The surface this binder covers is a patch of beta strands, with the loops and helix ends around them, on an archaeal BFN domain-containing protein. It offers exposed backbone for hydrogen bonding, aromatic and aliphatic side chains to pack against, and a cluster of acidic residues to one side. The binder is a helical miniprotein of 65 residues.

Target sequence: MNDHEDLMETPVPVRVKGVYIAESDESNPAPVVLLEDEKGRIVPIFVGLSEAISIHHALSGELAPRPMTHDLFISTLESLSASITNALIDDLDGGIYYARLTIKSDSKKNEIDARPSDCLALALRAKASIEVRERVVADASISKSDAEKLISIENYLQ

Starting binder sequence: QSFFDFDDNYSFAAFLQIMAADGGNVSLPAAKKLYEKYRGLSPSELRRRVARMLRLAYRRRLRRR

This is the structural model for those sequences.
Amino acid sequence: MNDHEDLMETPVPVRVKGVYIAESDESNPAPVVLLEDEKGRIVPIFVGLSEAISIHHALSGELAPRPMTHDLFISTLESLSASITNALIDDLDGGIYYARLTIKSDSKKNEIDARPSDCLALALRAKASIEVRERVVADASISKSDAEKLISIENYLQ
Amino acid sequence: QSFFDFDDNYSFAAFLQIMAADGGNVSLPAAKKLYEKYRGLSPSELRRRVARMLRLAYRRRLRRR
């Protein structure tokens, strides 16, 4: 009975496939981050433009202007001898994703509630593991054909 | 009357930027559903409704932990 519920709570490793622009009828972009698990399931997360640029910069290493806030955050943790080890997107409730960061300092672990967009931007910089609970992947994943309709943010920024 | 009661529409992208500004990272189906639900509100009404919705959702998350 509870084995199915336990599997649904299991963290699933994902990678950030990229940052994209969803089609829009207006001039404003709608940035979306695509996460991909080892089975090829794709989870889309809508984020703000500044967070999208920060995530894209962390992925590409481009010299384009980027938010300094996420870099400052990493440097601040390092100055305190702390490191980010994991980002987990652990819930989707009312259509809103929730996430937490795991931070280690002196063999102690702390979990901090944070927006998925910030968790991803920071985890990429820290080279931390990124995971999504199975329940969230199963609920939120989109088809590959829908994912293929999206345009990379790199093409938009050019 | 129309001077004070603007029937402003916002693009889907503009709506999502308001959601993200208040910390709401949303799924694709929810983005579409919420946009359809709220698109008739004025910009000030939208911002208030989104802020309230996100605060209540976050309080639910804290209670579940």
């Amino acid at each position: 009975m509870n084995d199915h519920e336990d599997l649904m709570e299991t963290p699933v490793p994902v990678r950030v496939k990229g940052v994209y622009i969803a089609e829009s009828d207006e001039s404003n972009p709608a940035p979306v981050v695509l996460l991909e698990d080892e089975k090829g399931r794709i989870v889309p997360i809508f984020v703000g433009l500044s967070e999208a640029i920060s995530i894209h910069h962390a992925l590409s290493g481009e010299l384009a202007p980027r938010p300094m806030t996420h870099d400052l955050f990493i440097s601040t943790l390092e100055s305190l001898s702390a490191s980010i080890t994991n980002a987990l997107i652990d819930d989707l409730d009312g259509g809103i994703y929730y996430a937490r960061l795991t931070i280690k300092s002196d063999s102690k672990k702390n979990e901090i509630d944070a927006r998925p967009s910030d968790c991803l931007a920071l985890a990429l910089r820290a080279k931390a593991s990124i995971e999504v609970r199975e329940r969230v992947v199963a609920d939120a994943s989109i088809s590959k054909s829908d994912a293929e309709k999206l345009i990379s943010i790199e093409n938009y920024l050019q | 009357q129309s001077f004070f009661d603007f029937d402003d529409n916002y693009s889907f992208a503009a709506f999502l930027q308001i959601m993200a500004a208040d910390g709401g990272n949303v799924s694709l189906p929810a983005a579409k559903k919420l946009y359809e639900k709220y698109r008739g509100l004025s910009p000030s009404e939208l911002r208030r409704r989104v802020a309230r919705m996100l605060r209540l959702a976050y309080r639910r998350r804290l209670r579940r932990r």

At the start, the binder's first helix lies along target Asn28 to Ala30 and Phe46. The loop that follows makes backbone hydrogen bonds with target Phe46, Gly95 and Tyr97, the second helix touches Phe46 and Gly95, and the third presents arginines to target Asp90, Asp91, Asp93 and Asp113. All structures and outcomes here are computed predictions, not laboratory measurements. Each mutant is built on the running best, the best design up to that point, and is compared with it.

For the L16M mutant, the predicted strength of binding grows. In the first helix, binder Leu16 packs against target Phe46; methionine keeps that contact and also reaches target Ala30. Its longer, unbranched side chain probably adapts more easily to this nonpolar patch. Elsewhere, binder Phe12 meets Ala30 too, and the backbone of binder Ala57 forms a hydrogen bond with target Tyr98. L16M is carried forward.

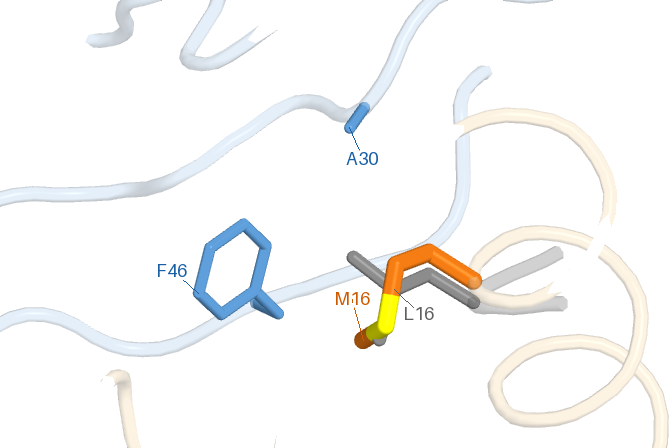
L16M beside target Ala30 and Phe46, with the old side chain in gray, the new one in orange and target residues in blue. Here and below, any dashes link polar atoms that lie close in one sampled model; only those that persist from model to model count as bonds in the text.

The V26I mutant is likely to bind the target less avidly than the running best. Binder Val26, in the loop, pairs its backbone with that of target Phe46 and packs against Phe46, Gly95 and Ile96. Isoleucine does the same, so its extra carbon finds no new partner. Binder Ser11 and Phe12 lose their packing on target Asp25 and Ala30, respectively, which suggests that the added bulk shifts the binder. Valine stays.

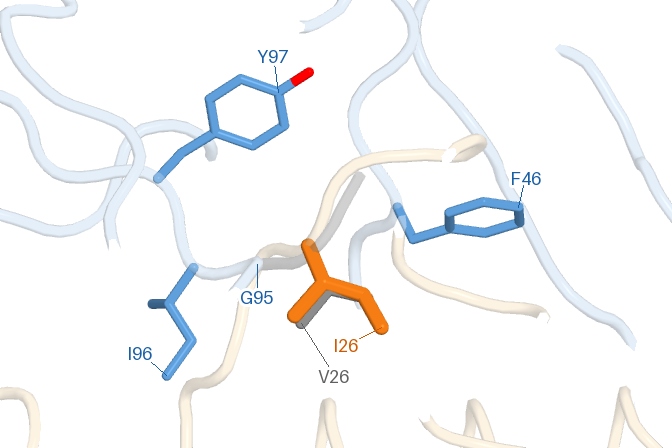
V26I with target Phe46, Gly95, Ile96 and Tyr97.

In the A30N mutant, modelled recognition of the target is poorer than in the running best. Binder Ala30, in the second helix, rests on target Gly95, as does the asparagine, whose amide gains no hydrogen bond. Packing appears at target Ile142 and Tyr98 but is lost elsewhere, including between binder Val26 and target Phe46. A small side chain may simply sit better against glycine, and the alanine is kept.

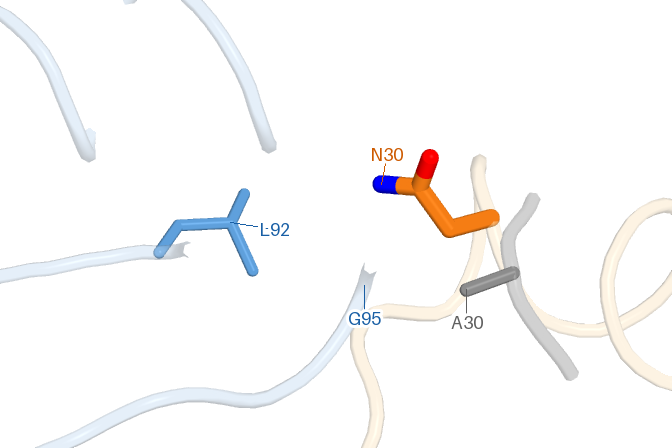
A30N with target Leu92 and Gly95.

For the N25L mutant, the predicted strength of binding shrinks sharply. Binder Asn25, in the loop, packs on target Ile45 and Pro116, pairs its backbone with Tyr97, and hydrogen-bonds to the backbone of Phe46 and to both the backbone and side chain of Ser117. With leucine, the binder cannot be placed reliably. Leucine is similar in size but has no polar tip, so it would presumably leave those target groups unsatisfied.

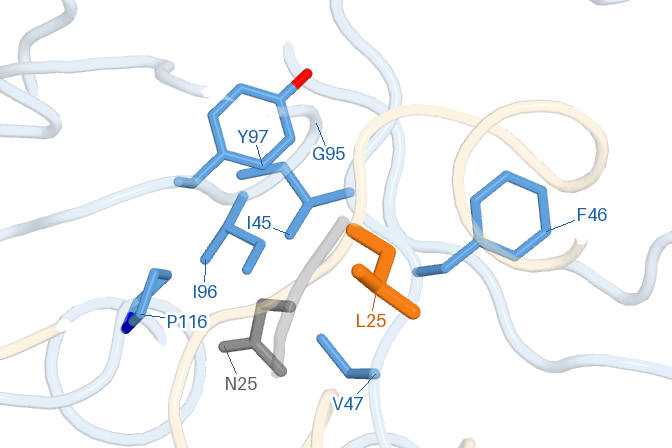
N25L amid target Ile45, Phe46, Val47, Tyr97 and Pro116.

The N25S mutant is likely to bind the target far less avidly than the running best. Again no dependable complex emerges. Serine can form hydrogen bonds, but it is shorter than asparagine and may not reach target Ser117 and the Phe46 backbone. Polarity alone does not appear to be enough at this loop position.

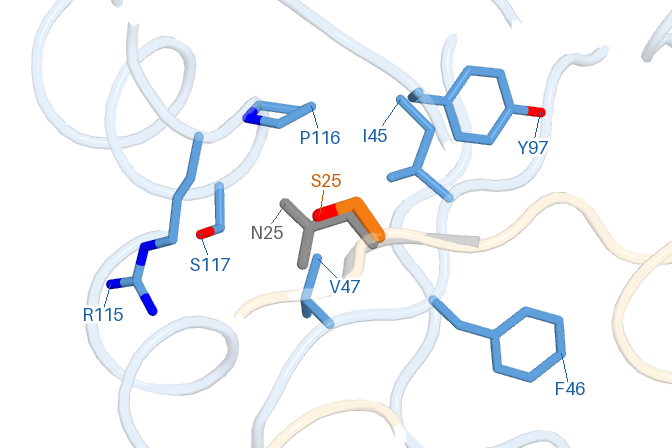
N25S amid target Ile45, Phe46, Tyr97, Pro116 and Ser117.

In the G23Q+N25T mutant, predicted recognition of the target is much poorer than in the running best. Binder Gly23 only grazes target Arg115, and the mutant gives no trustworthy arrangement to inspect. Threonine shares serine's short reach, while replacing a glycine could strain the loop. Either might be responsible, and neither is kept.

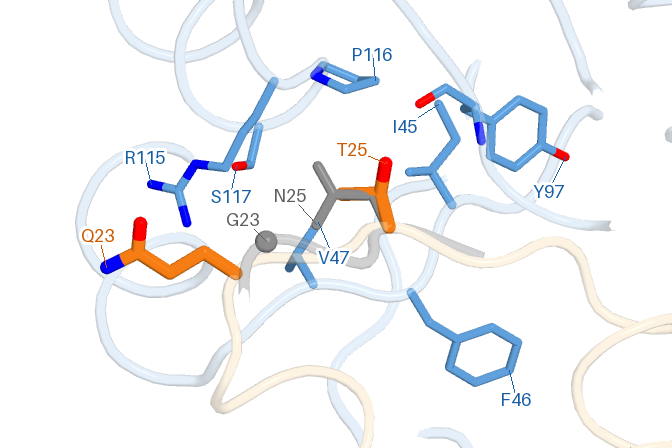
G23Q+N25T with target Phe46, Tyr97, Arg115, Pro116 and Ser117.

For the A13K mutant, the computed strength of binding falls steeply. Binder Ala13, in the first helix, nestles against target Ser24, Asn28 and Pro29. Lysine gives these up and packs on Glu23 instead. Binder Ser11 loses its hydrogen bond to target Asp25 and binder Phe12 leaves Glu23, while binder Phe3 picks up target Ala22, Phe46 and Ile142. The long side chain seems too big for the site, forcing this end of the binder to rearrange.

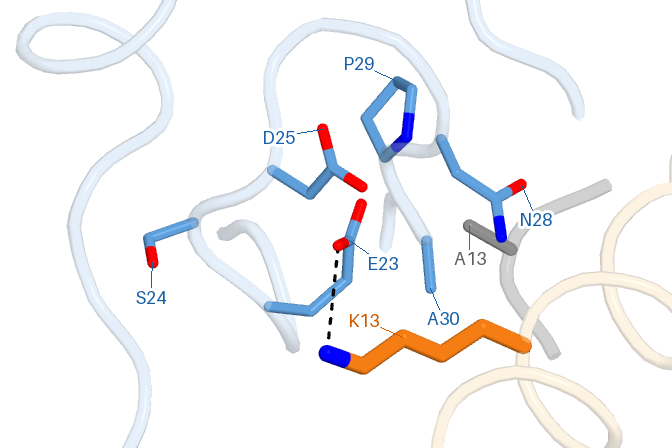
A13K beside target Glu23, Ser24, Asp25, Asn28, Pro29 and Ala30.

The A20S mutant is likely to bind the target less avidly than the running best. Binder Ala20, later in the first helix, lightly brushes target Val47, Gly48 and Arg115. Serine also brushes Phe46 but forms no hydrogen bond, and binder Ser11 stops packing on target Asp25. These small shifts explain little; an unpartnered hydroxyl and serine's weaker preference for helices may both count against it.

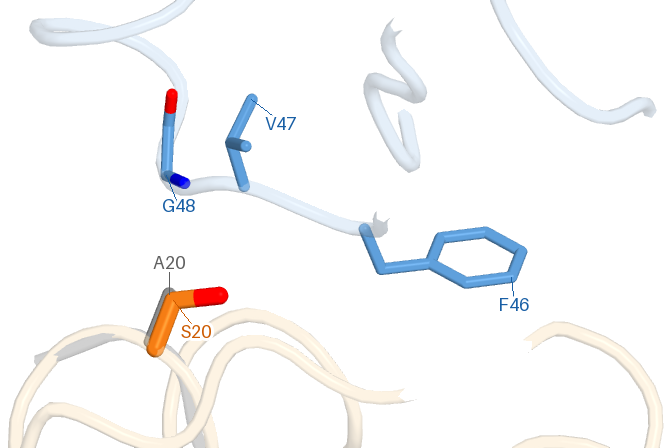
A20S near target Phe46, Val47 and Gly48.

In the R61Y mutant, predicted recognition of the target is improved over the running best. Binder Arg61, in the third helix, forms salt bridges with target Asp90 and Asp113, packs on Tyr98 and hydrogen-bonds to the Ala99 backbone, but it also lies near the like charge of Arg100. Tyrosine hydrogen-bonds to Asp90 and packs on Asp90, Asp91 and Tyr98. Broader packing and relief from repulsion plausibly outweigh the lost salt bridges. Farther away, binder Gln17 gains a hydrogen bond to the backbone of target Leu49, though some packing by binder Met16 and Val26 is lost. R61Y joins L16M in the running best.

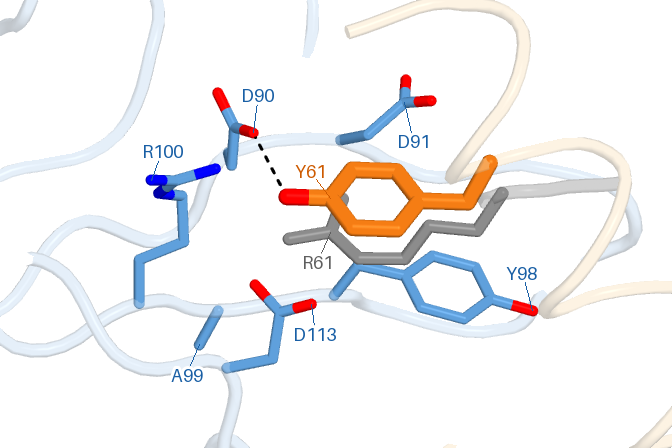
R61Y with target Asp90, Asp91, Tyr98, Arg100 and Asp113.

For the Q1S mutant, the predicted strength of binding persists at about the same level. Neither glutamine nor serine at the binder's N terminus touches the target consistently. The hydrogen bond from binder Ser11 to target Asp25 disappears with little apparent cost, and the running best is unchanged.

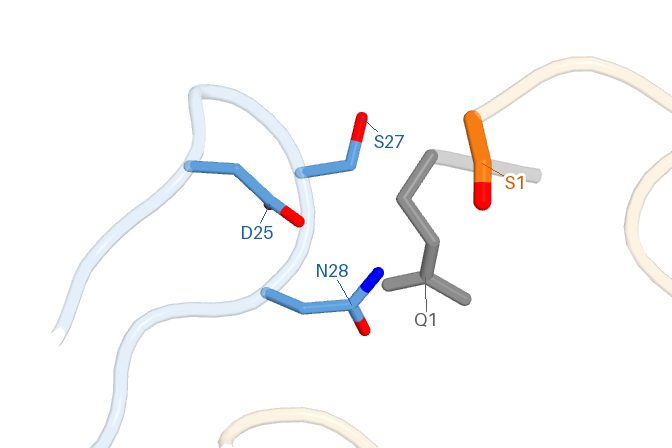
Q1S with target Asp25, Ser27 and Asn28.

The R65Y mutant is likely to bind the target much less avidly than the running best. Binder Arg65, at the C terminus, sits near target Arg100 but also forms a salt bridge with Asp113. Tyrosine packs on Arg100 and gives up that bridge, and binder Arg64 loses its packing on target Asp93. The swap that helps at position 61 thus hurts here, perhaps because Arg65 has taken over the pairing with Asp113.

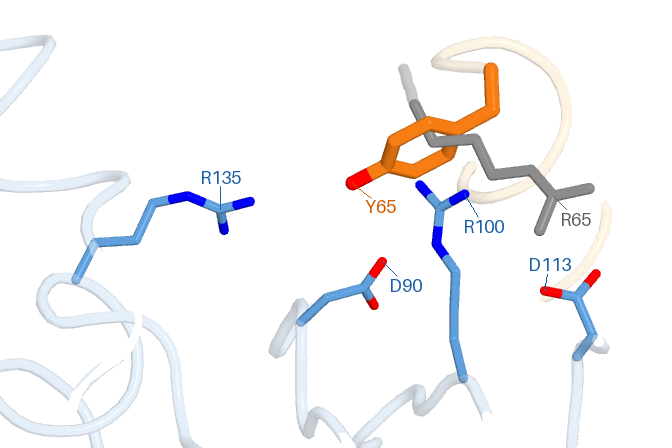
R65Y with target Asp90, Arg100, Asp113 and Arg135.

In the A21Y mutant, modelled recognition of the target is far poorer than in the running best. Binder Ala21, near the end of the first helix, has no steady contact with the target, yet tyrosine leaves the complex without a reliable structure. Interface contacts do not explain this. A large ring might disturb the binder's own packing or the loop that follows.

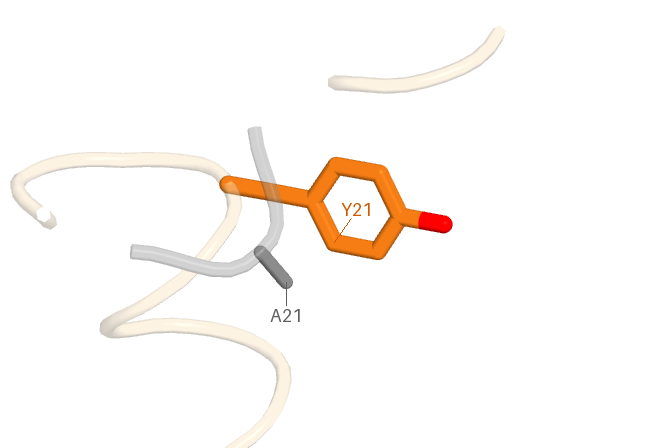
A21Y, with no target residue close enough to be drawn.

For the A21F mutant, the predicted strength of binding shrinks greatly. The binder's placement is again uncertain. Phenylalanine lacks tyrosine's hydroxyl, so the likelier problem for both is the bulk of the ring. Alanine remains at position 21.

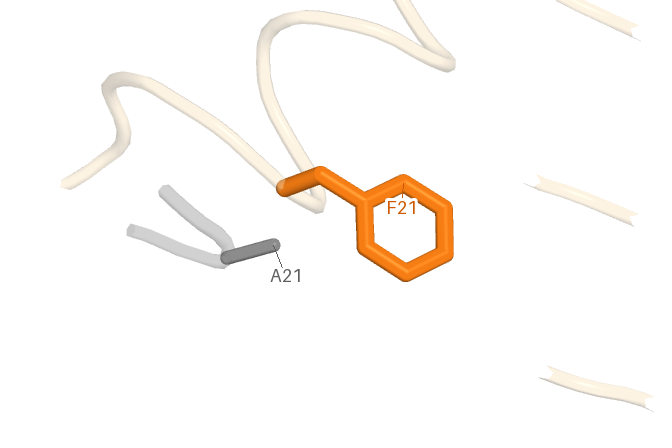
A21F, with no target residue near enough to show.

The N25E+L28M mutant is likely to bind the target more avidly than the running best. Like the asparagine, binder Glu25 pairs its backbone with target Tyr97, packs on Pro116 and hydrogen-bonds to the backbone and side chain of Ser117. It trades the Ile45 contact and the Phe46 hydrogen bond for packing on Val47, Arg115 and Ser117. This fits the idea that the site needs a polar group with sufficient reach.

In the second helix, binder Met28 keeps leucine's contacts with target Pro44, Phe46 and Ile142 and extends to Val32 and Leu150, apparently filling more of that hydrophobic patch. Binder Val26 also regains packing on target Phe46, Gly95 and Ile96, while the backbone of binder Ala20 loses a hydrogen bond to target Arg115. The credit cannot be divided between the replacements, and both are carried forward.

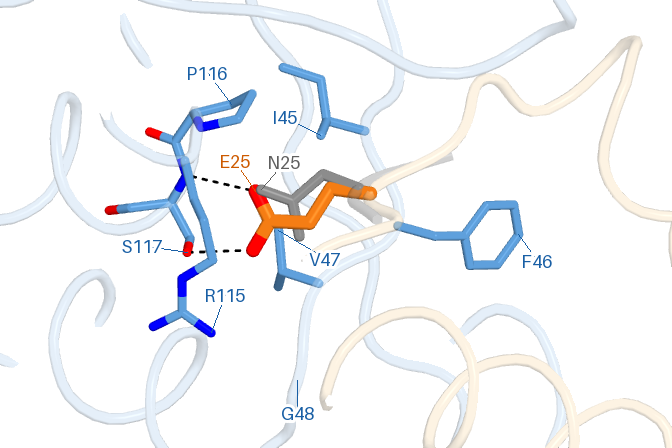
N25E with target Phe46, Val47, Arg115, Pro116 and Ser117.

In the F12H+R65L mutant, predicted recognition of the target is much poorer than in the running best. Binder Phe12, in the first helix, packs on target Glu23 and Phe46, and binder Arg65 pairs with target Asp113; the mutant yields no credible complex. Histidine offers a smaller, more polar ring, and leucine cannot form a salt bridge. The loss echoes R65Y, but the share due to each replacement is unknown.

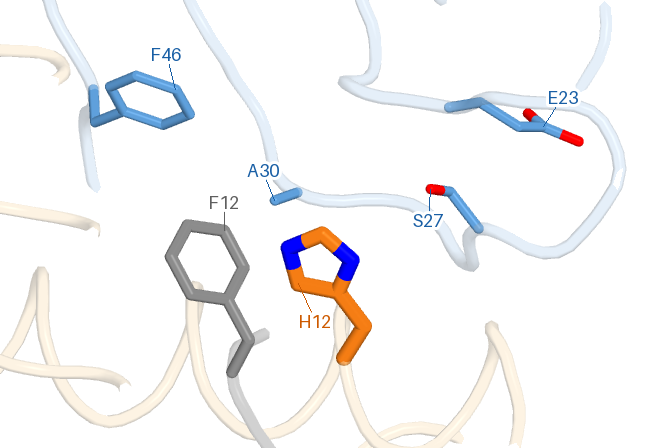
F12H with target Glu23, Ser27, Ala30 and Phe46.

For the R60H mutant, the computed strength of binding holds roughly steady. In the third helix, binder Arg60 forms a salt bridge with target Asp93, which histidine hardly touches. Binder Gln17 also loses its packing on target Gly48. The bridge may be dispensable because binder Arg64 pairs with Asp93 as well. With nothing gained, Arg60 stays.

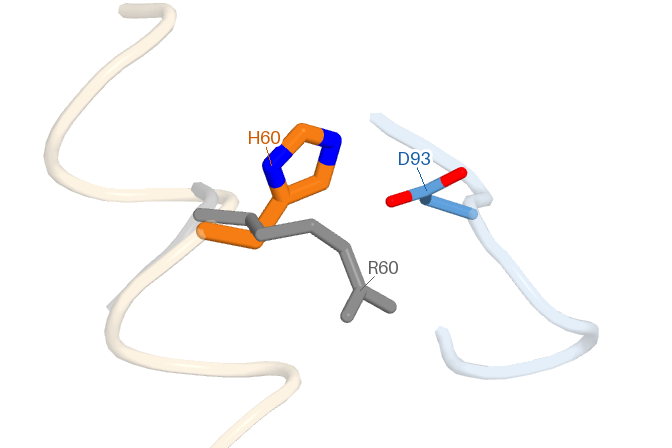
R60H beside target Asp93.

The Y61M mutant is likely to bind the target less avidly than the running best. Methionine keeps binder Tyr61's packing on target Tyr98 but loses the hydrogen bond to Asp90 and the packing on Asp90 and Asp91. Binder Arg65 picks up a salt bridge with Asp90, while binder Gln17 loses a hydrogen bond to the backbone of target Pro29. Since methionine is also uncharged, tyrosine's ring and hydroxyl seem to offer more than the mere removal of a charge, and Tyr61 is retained.

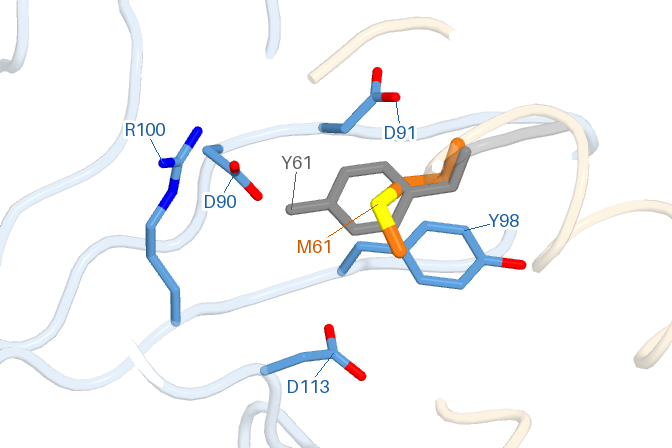
Y61M with target Asp90, Asp91, Tyr98, Arg100 and Asp113.

In the M16A mutant, modelled recognition of the target is poorer than in the running best. Binder Met16 packs on target Phe46, which alanine can scarcely reach, and binder Gln17 again loses its hydrogen bond to the backbone of target Pro29. Taken with L16M, this suggests that position 16 benefits from a long hydrophobic side chain.

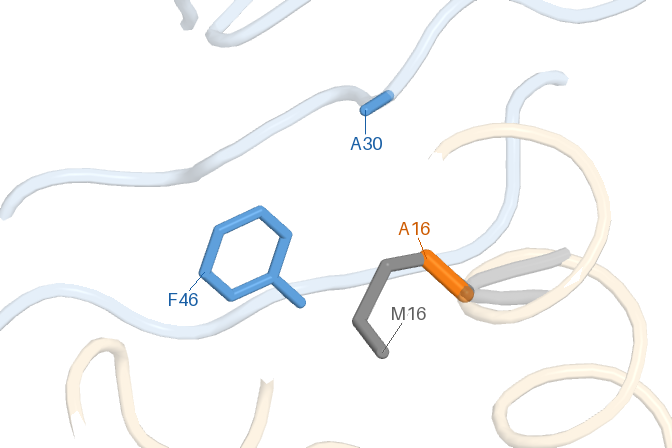
M16A beside target Ala30 and Phe46.

For the A13I+E25W mutant, the predicted strength of binding drops sharply. Binder Ala13 fits against target Asn28, Pro29 and Ala30, and binder Glu25 hydrogen-bonds to target Ser117; with both replaced, the binder has no dependable position. Isoleucine may crowd the first site, and tryptophan is probably too bulky to reproduce the bonds at the second. Either could account for the loss, so neither is kept.

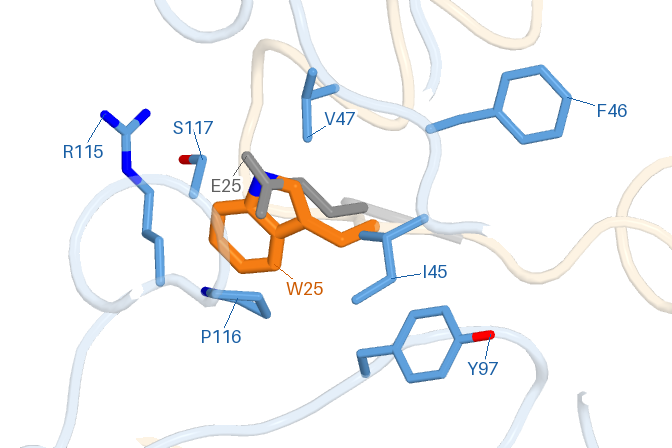
E25W amid target Phe46, Val47, Tyr97, Arg115, Pro116 and Ser117.

The best design overall is L16M+N25E+L28M+R61Y. It is predicted to bind far better than the starting design, and its interface is modelled with confidence.

Final binder sequence: QSFFDFDDNYSFAAFMQIMAADGGEVSMPAAKKLYEKYRGLSPSELRRRVARMLRLAYRRYLRRR

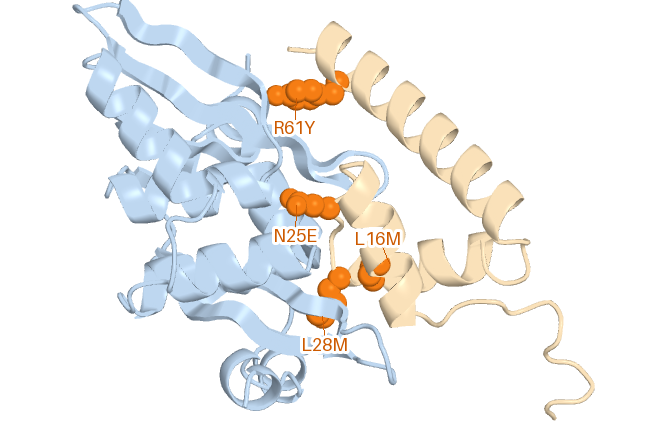
The final complex, with the target in pale blue, the binder in pale orange and the side chains that differ from the start as orange spheres.

For this target, the predictions favor a binder whose loop, at positions 25 to 27, makes backbone hydrogen bonds with target Tyr97, Phe46 and Gly95. Binder position 25 calls for a polar side chain that reaches target Ser117, as asparagine and glutamate do, while short or nonpolar ones fare badly. Around target Phe46 they favor hydrophobic packing: valine at binder position 26, methionine at 16, and the Phe12 and Met28 of the final design, although those last positions were changed only alongside others.

At the target's acidic cluster, the predictions favor tyrosine at binder position 61, against target Asp90 and Tyr98, and arginine at 65, paired with target Asp113. Binder positions 1 and 60 look more tolerant. Alanine is preferred to the replacements tried at binder positions 13, 20, 21 and 30, where the things to avoid are extra bulk, even away from the target, and polar groups that find no partner.